Side-chain swaps in a nanobody against an HtaA domain-containing protein

The target is an HtaA domain-containing protein from Citricoccus, possibly a single domain of it.

Target sequence: MTTTQIGLLWGVHARFRGYLERLEDGRIEVSDGALIDPDQRIFFPAMAEEPGCFAGAVHFTGHHGMLALTLARPQLMDGLLTVEDPFPDSVPGARLDVVVVRETDGTTTLTEAGADLFLGTYAPGMSFDPVTVTCGGNG

Starting nanobody, numbered sequentially like the target: EVKLVESGGGLVQPGGSLRLSCAASGSTFPPAIMGWYRQTPGKQRDLVADIFINGRTYYGDSVKGRFTISRDNTKNTVYLQMNSLKPEDTAVYYCYGVDNDFTEYWGQGTQVTVSS

Predicted structure:
Amino acid sequence: MTTTQIGLLWGVHARFRGYLERLEDGRIEVSDGALIDPDQRIFFPAMAEEPGCFAGAVHFTGHHGMLALTLARPQLMDGLLTVEDPFPDSVPGARLDVVVVRETDGTTTLTEAGADLFLGTYAPGMSFDPVTVTCGGNG
Amino acid sequence: EVKLVESGGGLVQPGGSLRLSCAASGSTFPPAIMGWYRQTPGKQRDLVADIFINGRTYYGDSVKGRFTISRDNTKNTVYLQMNSLKPEDTAVYYCYGVDNDFTEYWGQGTQVTVSS
């Protein structure tokens, strides 16, 4: 009898991760059941009772605290990937649209709201890493 | 190709002031981060100050209260107003920037010398 765990696998943005890895104080940390795979992609485990909803969070920090970004509890619905809105003035339970996802191949493009999440440094429509719904590792 | 061009360095007496400027050219998008590091011989580069595109700033402890960083996003230019200069501020000051794809760029440096 084989049990598999379904989840969302997403690298977010390879250049952004690379920049953090070069920073002396750069950190990429996961919580709430998320895992980092050997290729530095983030695995967010599926929530059993809610299709398209995933558990876990990833925290990107660095640059003397001026970079502090959290992507938590992603949801993939109707070609849109959202996270909990991390901005301090958001209402409880608010979602932030991060990327549009092409369902045929998992390619992603940044939304306007997603660009704000990266401090306005990326333009809307910019390509981010692809997403995959897949079986996670044993754990 | 992004290029950073510093200006404003020089020789100044203790207690004096200088204003450094650094313009980013070749970018179609304002850099996410602009700022200044400094280096004295035999030491690592130290963060002096930086400023995000949204105006948030950070200052190193040794310059807080004496230096002010600002930016003009319409000119892609960062400024460092350096007041109450001390001999310990003598260094090569390097402009740096991080573009909209998180690529880092560095200027060639400008010498600031604080001496009587």
């Amino acid at each position: 009898m084989t049990t598999t765990q379904i989840g969302l696998l997403w690298g977010v943005h390879a250049r952004f991760r690379g920049y953090l890895e070069r920073l002396e104080d750069g950190r990429i940390e996961v919580s709430d059941g998320a895992l980092i795979d050997p290729d530095q992609r983030i695995f967010f485990p599926a929530m059993a009772e809610e299709p398209g909803c995933f558990a876990g969070a990833v925290h990107f920090t660095g640059h003397h605290g001026m970079l502090a970004l959290t992507l938590a509890r992603p949801q993939l619905m109707d070609g849109l990937l959202t996270v909990e809105d991390p901005f301090p003035d958001s209402v409880p339970g608010a979602r932030l649209d991060v990327v549009v996802v092409r369902e045929t191949d998992g390619t992603t493009t940044l939304t306007e709201a997603g660009a704000d999440l990266f401090l306005g440094t990326y333009a809307p429509g910019m390509s981010f890493d692809p997403v995959t719904v897949t079986c996670g590792g044993n754990g | 190709e992004v290029k950073l061009v510093e200006s404003g360095g020089g020789l100044v007496q203790p207690g004096g002031s200088l204003r450094l400027s650094c313009a980013a050219s070749g970018s179609t998008f304002p850099p996410a981060i602009m700022g200044w590091y400094r280096q004295t011989p035999g030491k690592q580069r130290d963060l002096v100050a930086d400023i995000f595109i949204n105006g948030r700033t950070y200052y190193g402890d040794s310059v807080k209260g004496r230096f002010t960083i600002s930016r003009d996003n319409t000119k892609n230019t960062v400024y460092l107003q350096m007041n109450s200069l001390k001999p310990e501020d003598t260094a090569v000051y390097y402009c740096y920037g991080v573009d909209n794809d998180f690529t880092e760029y560095w200027g060639q440096g400008t010498q600031v010398t604080v001496s009587s």

None of these binders has been made or tested, and all structures and binding effects are computed predictions.

The first round applies Asp50Pro + Asp101Trp to the starting nanobody, which serves as the reference. Asp50, in CDR2, hydrogen-bonds to the target's His63, and Asp101, in CDR3, forms a salt bridge with its Arg15. The variant ranks lower and is set aside. No reliable binding pose emerges. Two polar contacts are at stake and proline may distort the backbone, so neither swap can be singled out.

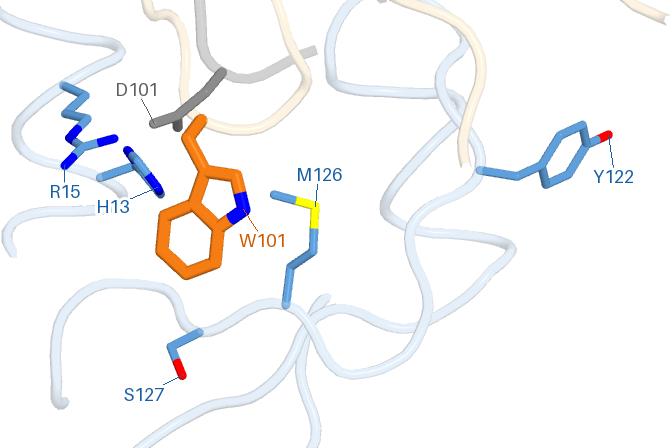
Asp101Trp near target His13 and Arg15, with the old side chain gray, the new one orange and target residues blue. In every panel, a dashed line is a polar contact in that particular model; the description keeps to bonds found in a majority of the models.

The next round tries Tyr96Gln + Asp101Ser. Tyr96, at the base of CDR3, leans on and hydrogen-bonds to the target's His63, while Asp101 pairs with its Arg15. This design is expected to be a weaker binder, and the reference stands. Its position on the target is again uncertain. Glutamine can hydrogen-bond but lacks a ring, and serine has no charge; either loss could matter.

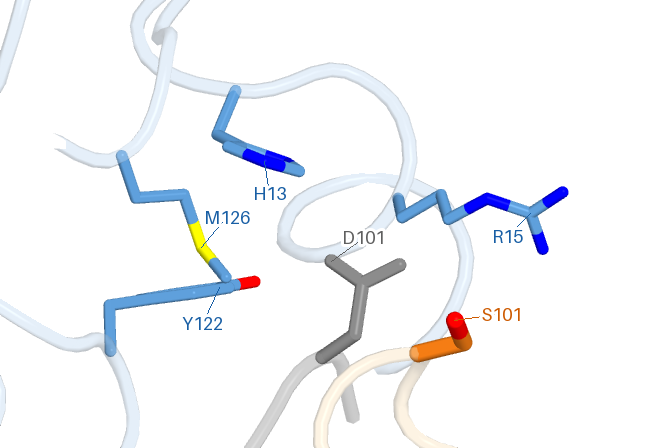
Asp101Ser beside target His13, Arg15 and Met126.

Round three combines Pro31Met + Asp101Ser + Phe102Trp. Pro31, in CDR1, has no lasting target contact, Asp101 holds its salt bridge, and Phe102, in CDR3, sits against the target's Phe16, Tyr19 and Tyr122. The combination is predicted to stabilize the complex and becomes the reference. Trp102 meets target Arg15, Phe16, Tyr19 and Leu119, while Ser101 only grazes the target and Met31 makes no persistent contact. The larger ring plausibly covers this aromatic patch better, though its contribution is not isolated. Since Ser101 is tolerated here, Tyr96Gln becomes the likelier cause of the previous setback.

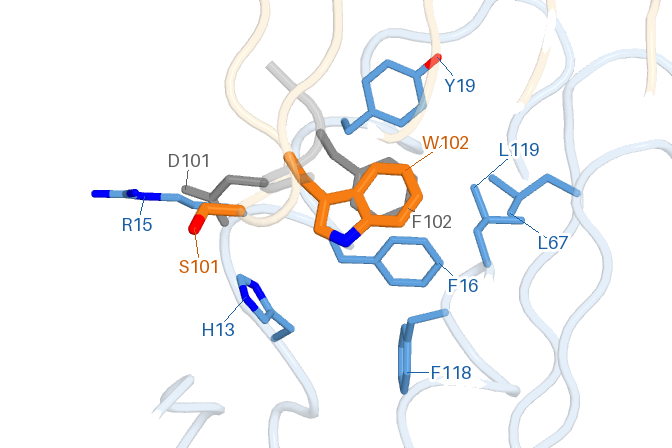
Phe102Trp and Asp101Ser near target Arg15, Phe16, Tyr19 and Leu119.

Ser101Gln + Trp102Ile follows. Ser101 brushes the target's His13 and Arg15, and Trp102 lies against its Arg15, Phe16, Tyr19 and Leu119. The pair is predicted to destabilize the complex severely and is dropped. No convincing pose is found. Isoleucine is hydrophobic, but its short, branched shape probably cannot replace the broad face of tryptophan; glutamine may also contribute.

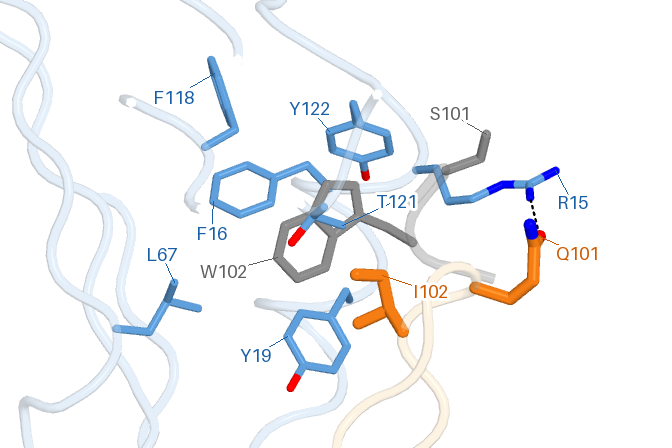
Trp102Ile and Ser101Gln near target Arg15, Phe16 and Tyr19.

Round five makes Thr57Ser + Ser101Asp. Thr57, in CDR2, has only a faint contact with the target's Met66, and Ser101 is similarly loose against its His13 and Arg15. The design ranks higher, and both swaps carry forward. Ser57 remains peripheral, whereas Asp101 recovers the salt bridge to target Arg15, adds a backbone hydrogen bond with it, hydrogen-bonds to His13 and touches Met126. A carboxylate suits these neighbors and is the likelier source of the gain.

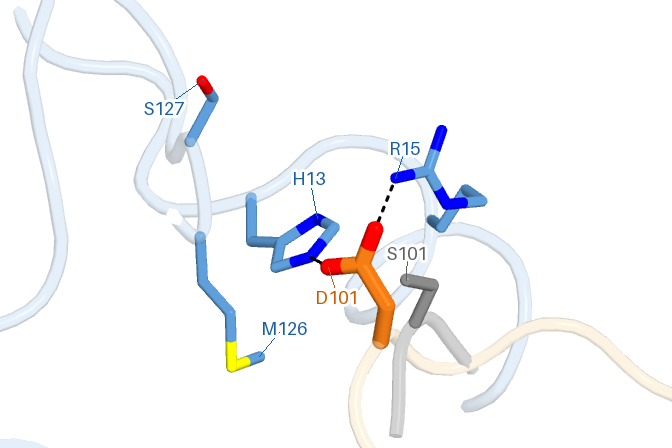
Ser101Asp with target His13, Arg15 and Met126.

Next comes Ala32Gly + Phe52Trp + Asp101Asn. Ala32, in CDR1, skims the target's Leu119 and Thr121; Phe52, in CDR2, contacts its His63, Met66, Leu67 and Leu119; Asp101 holds the polar network just described. Together the swaps are predicted to be very harmful, and none is kept. Asn101 retains the bond to target His13 but loses the salt bridge, and Gly32 only grazes Thr121. Trp52 extends to target Thr121, while the binder's Ile53 and Asn100 lose their hold on that residue. Crowding by the larger ring is one possible explanation, alongside the lost charge and glycine's flexibility.

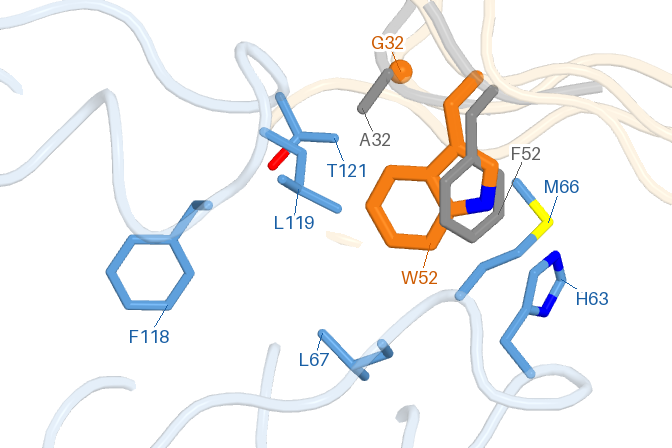
Phe52Trp and Ala32Gly near target Met66, Leu119 and Thr121.

Round seven introduces Ala32Leu + Ile53Arg + Trp102Phe. Ala32 lightly touches the target's Leu119 and Thr121, Ile53 in CDR2 rests firmly on both, and Trp102 spans target Arg15, Phe16, Tyr19, Leu67, Phe118 and Leu119. A much weaker binder is expected, so the reference is unchanged. Leu32 settles against target Leu119, but Arg53 makes only glancing contacts, and Phe102 gains His13 while giving up Tyr19, Leu67 and Leu119. The smaller ring and the charge placed beside a hydrophobic surface may both be costly.

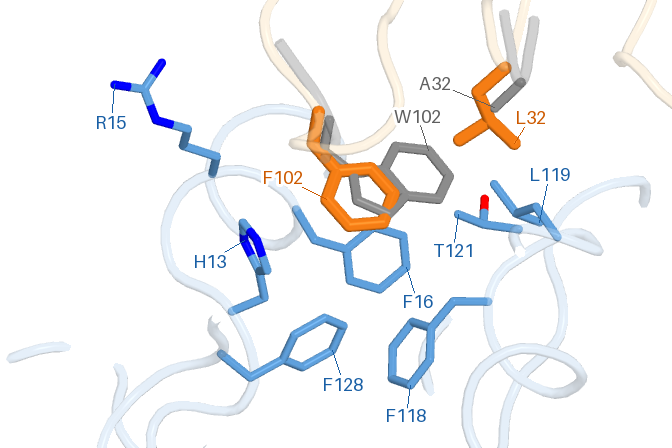
Trp102Phe and Ala32Leu near target Arg15, Phe16, Phe118 and Leu119.

In round eight the swaps are Phe52Leu + Ser57Arg + Asp101Lys. Phe52 contacts the target's His63, Met66, Leu67 and Leu119, Ser57 grazes its Met66, and Asp101 is tied to its His13 and Arg15. This set is predicted to be helpful and becomes the new reference. Leu52 keeps target Met66 and Leu119, while Arg57 and Lys101 make only marginal contacts. Elsewhere, the binder's Phe29, Ala32 and Asp50 gain contacts with target Tyr122, Thr121 and Met66, respectively. A smaller residue at 52 may let the neighboring loops settle closer, although no swap is isolated. The salt bridge at 101 appears dispensable, since the design tolerates even a reversed charge.

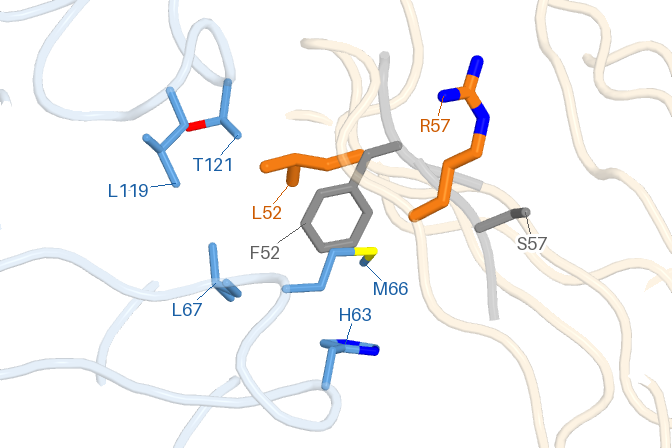
Phe52Leu and Ser57Arg near target Met66, Leu67 and Leu119.

Ala32Thr + Asn54Phe is tried on this reference. Ala32 now rests on the target's Thr121, and Asn54, in CDR2, on its Leu119. The variant ranks far lower and is discarded. Phe54 still meets target Leu119, but Thr32 only brushes that residue and leaves Thr121. The binder's Leu52 also loses target Leu119, and Ile53 loses Gly120, suggesting that extra bulk disturbs a close fit along this target loop.

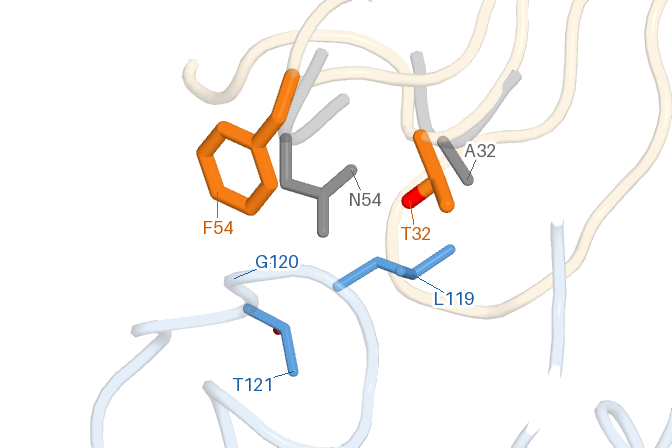
Ala32Thr and Asn54Phe beside target Leu119, Gly120 and Thr121.

Round ten tests Leu52Gln + Asn54Tyr. Leu52 bridges the target's Met66 and Leu119, and Asn54 also touches Leu119. The predicted result is a strongly destabilized complex, and the reference stays. The variant has no dependable pose. A polar amide is probably a poor match for two hydrophobic partners, and a ring at 54 again accompanies a large loss, though never as the only swap.

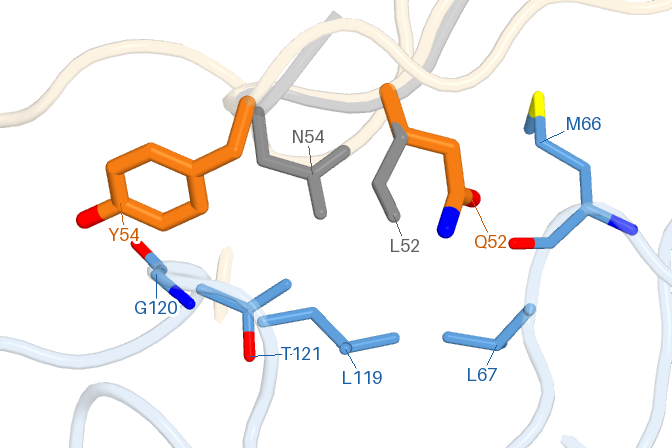
Leu52Gln and Asn54Tyr near target Met66 and Leu119, with the variant overlaid on the reference pose.

Arg57Tyr + Asn100Met + Thr103Pro alters three lightly engaged positions. Arg57 grazes the target's Met66; in CDR3, Asn100 skims its Thr121, Tyr122 and Met126, and Thr103 its Arg15. The design is expected to be a far weaker binder and is not retained. Tyr57 and Met100 stay marginal, Pro103 has no lasting contact, and the binder's Phe29 loses target Tyr122 and Ala123. The swapped residues' own contacts explain little; proline may reshape the loop beside Trp102.

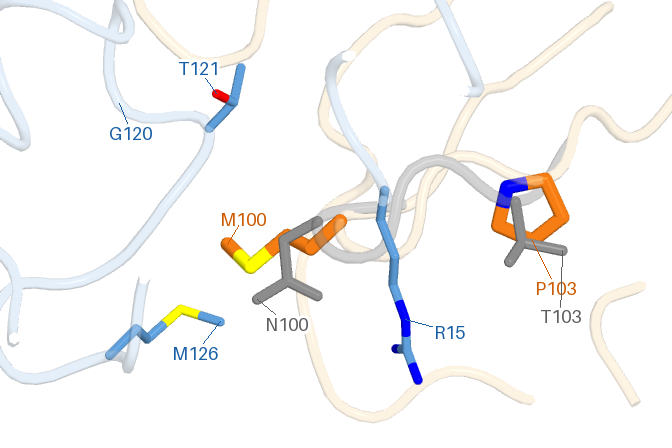
Asn100Met and Thr103Pro near target Arg15, Thr121 and Met126.

Round twelve applies Ala32Leu + Trp102Phe, this time with Ile53 intact. Ala32 touches the target's Thr121. Trp102 now contacts target Arg15, Phe16, Tyr19, Leu67, Thr121 and Tyr122, with a hydrogen bond to Tyr122 and a backbone hydrogen bond involving Arg22. The pair ranks much lower and is left behind. Leu32 reaches target Leu119 and Thr121, but Phe102 contacts only His13, Arg15 and Phe16. Phenylalanine lacks both the reach and the ring NH of tryptophan, a likely reason for the loss, although Leu32 may also crowd its neighbors.

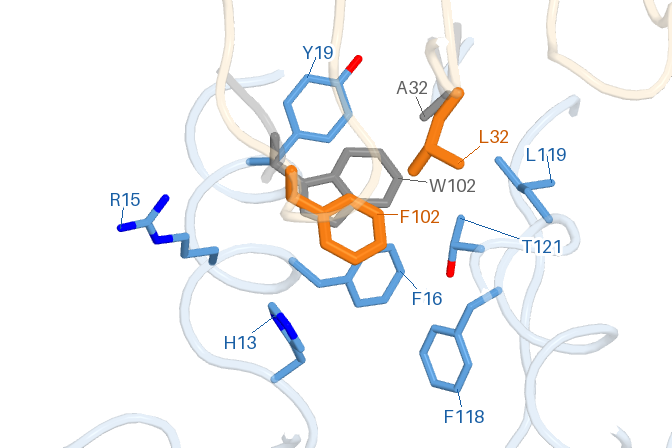
Trp102Phe and Ala32Leu near target His13, Arg15, Phe16 and Thr121.

Ile53Ser + Glu104Asp shortens two side chains. Ile53 covers the target's Gly120 and Thr121, and Glu104, in CDR3, lies along its Tyr19. These swaps are predicted to do considerable harm, and the reference holds. Ser53 hydrogen-bonds to the backbone of target Leu119, and Asp104 forms a salt bridge with Arg22, but the former packing is gone. Exposed polar contacts compete with water and probably fail to repay the lost surface.

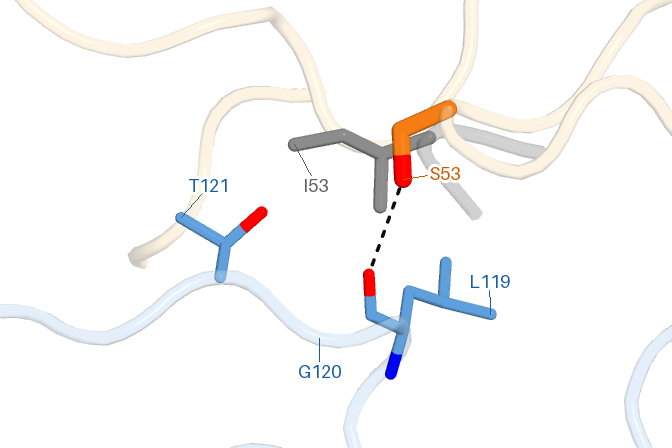
Ile53Ser beside target Leu119, Gly120 and Thr121.

Round fourteen places Ile51Ser + Ile53Met + Arg56Lys in CDR2. Ile51 brushes the target's Met66, Ile53 covers its Gly120 and Thr121, and Arg56 lies against Met66 and hydrogen-bonds to its backbone. The complex is predicted to be greatly destabilized, so the swaps are dropped. Met53 preserves the contacts of isoleucine, but Ser51 loses touch and Lys56 only grazes target Met66. Lysine keeps the charge without arginine's flat, hydrogen-bonding guanidinium group. Position 51 usually faces the nanobody core, so serine may also weaken the loop's support.

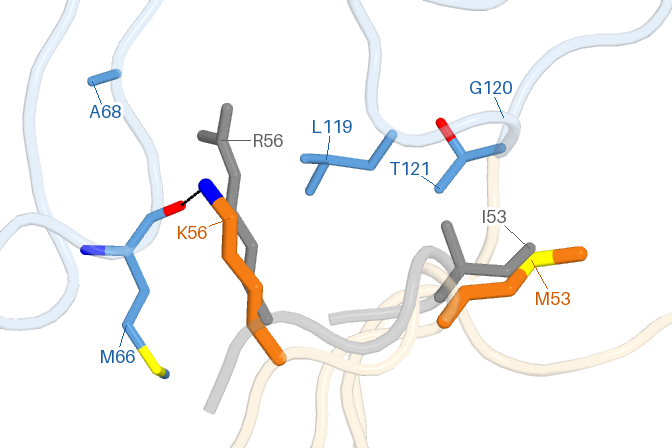
Ile53Met and Arg56Lys near target Met66, Gly120 and Thr121.

Ile51Thr + Leu52Tyr + Arg56Lys comes next. Ile51 and Arg56 meet the target's Met66 as before, and Leu52 sits between its Met66 and Leu119. This variant ranks far below the reference and is not adopted. Tyr52 keeps both partners, but Thr51 has no persistent contact and Lys56 again misses the backbone bond. The shared swap at 56 and a polar residue at 51 are suspects in both rounds, and added bulk at 52 may contribute here.

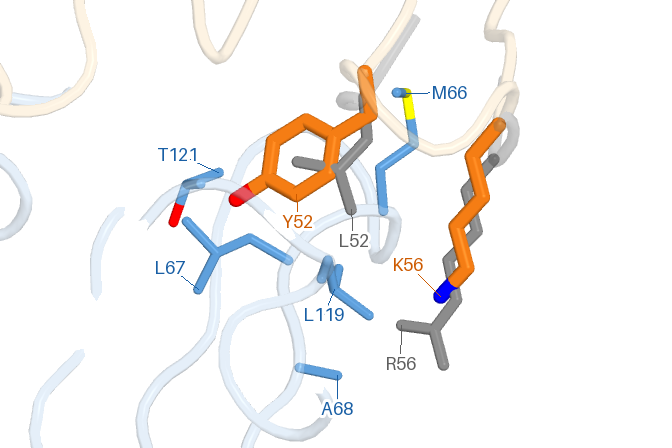
Leu52Tyr and Arg56Lys near target Met66 and Leu119.

Round sixteen makes Phe29Val + Trp102Met + Glu104Val. Phe29, in CDR1, lies across the target's Thr121, Tyr122 and Ala123, Trp102 holds its broad patch, and Glu104 touches target Tyr19. The design is expected to bind much more weakly and is set aside. Val104 keeps its contact, but Val29 loses its hold, and Met102 retains only target Arg15, Phe16 and Tyr19. Removing two rings probably leaves the target's loop around Tyr122 poorly covered.

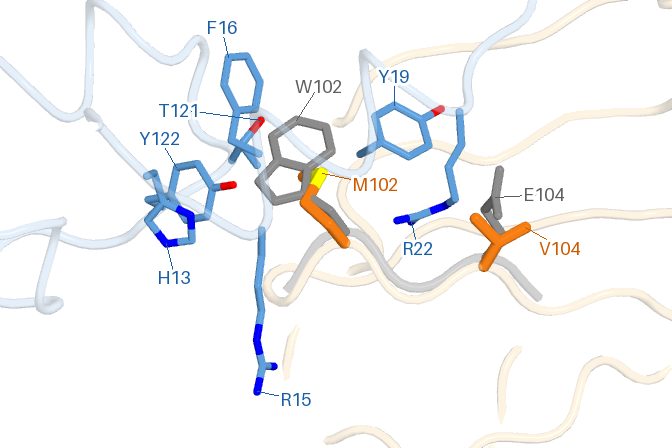
Trp102Met and Glu104Val near target Arg15, Phe16, Tyr19 and Tyr122.

The best design overall is the one from round eight, carrying Pro31Met + Phe52Leu + Thr57Arg + Asp101Lys + Phe102Trp relative to the start. It ranks far higher than the starting nanobody, and its interface is predicted with confidence.

Final sequence: EVKLVESGGGLVQPGGSLRLSCAASGSTFPMAIMGWYRQTPGKQRDLVADILINGRRYYGDSVKGRFTISRDNTKNTVYLQMNSLKPEDTAVYYCYGVDNKWTEYWGQGTQVTVSS

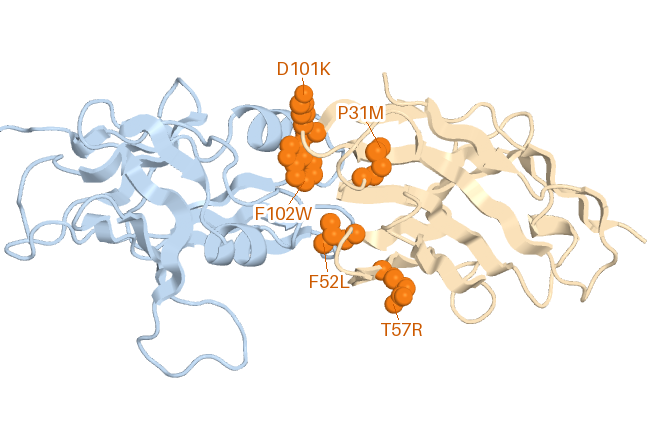
The final complex, with the target pale blue, the binder pale orange and side chains that differ from the start as orange spheres.

The predictions favor a binder that fits closely over this target's aromatic and hydrophobic surfaces, though every preference is inferred from combined swaps. The clearest is tryptophan at binder position 102, spanning target Phe16, Tyr19 and Tyr122; every design that replaces it ranks far lower. Along the target loop from Leu119 to Ala123, the favored binder residues are an aromatic Phe29, a small Ala32, a hydrophobic Ile53 and a compact Asn54. Leucine at 52 suits the space between target Met66 and Leu119, with Arg56 bonding to the Met66 backbone, Asp50 bonding to His63, and the binder's Val98 and Glu104 lying against target Tyr19. Binder positions 57 and 101 can accept positive charge. The predictions discourage extra bulk at 32 and 54, large rings at 52, polar residues at 51 to 53, proline at 50 or 103, and trading close packing for an exposed hydrogen bond or salt bridge.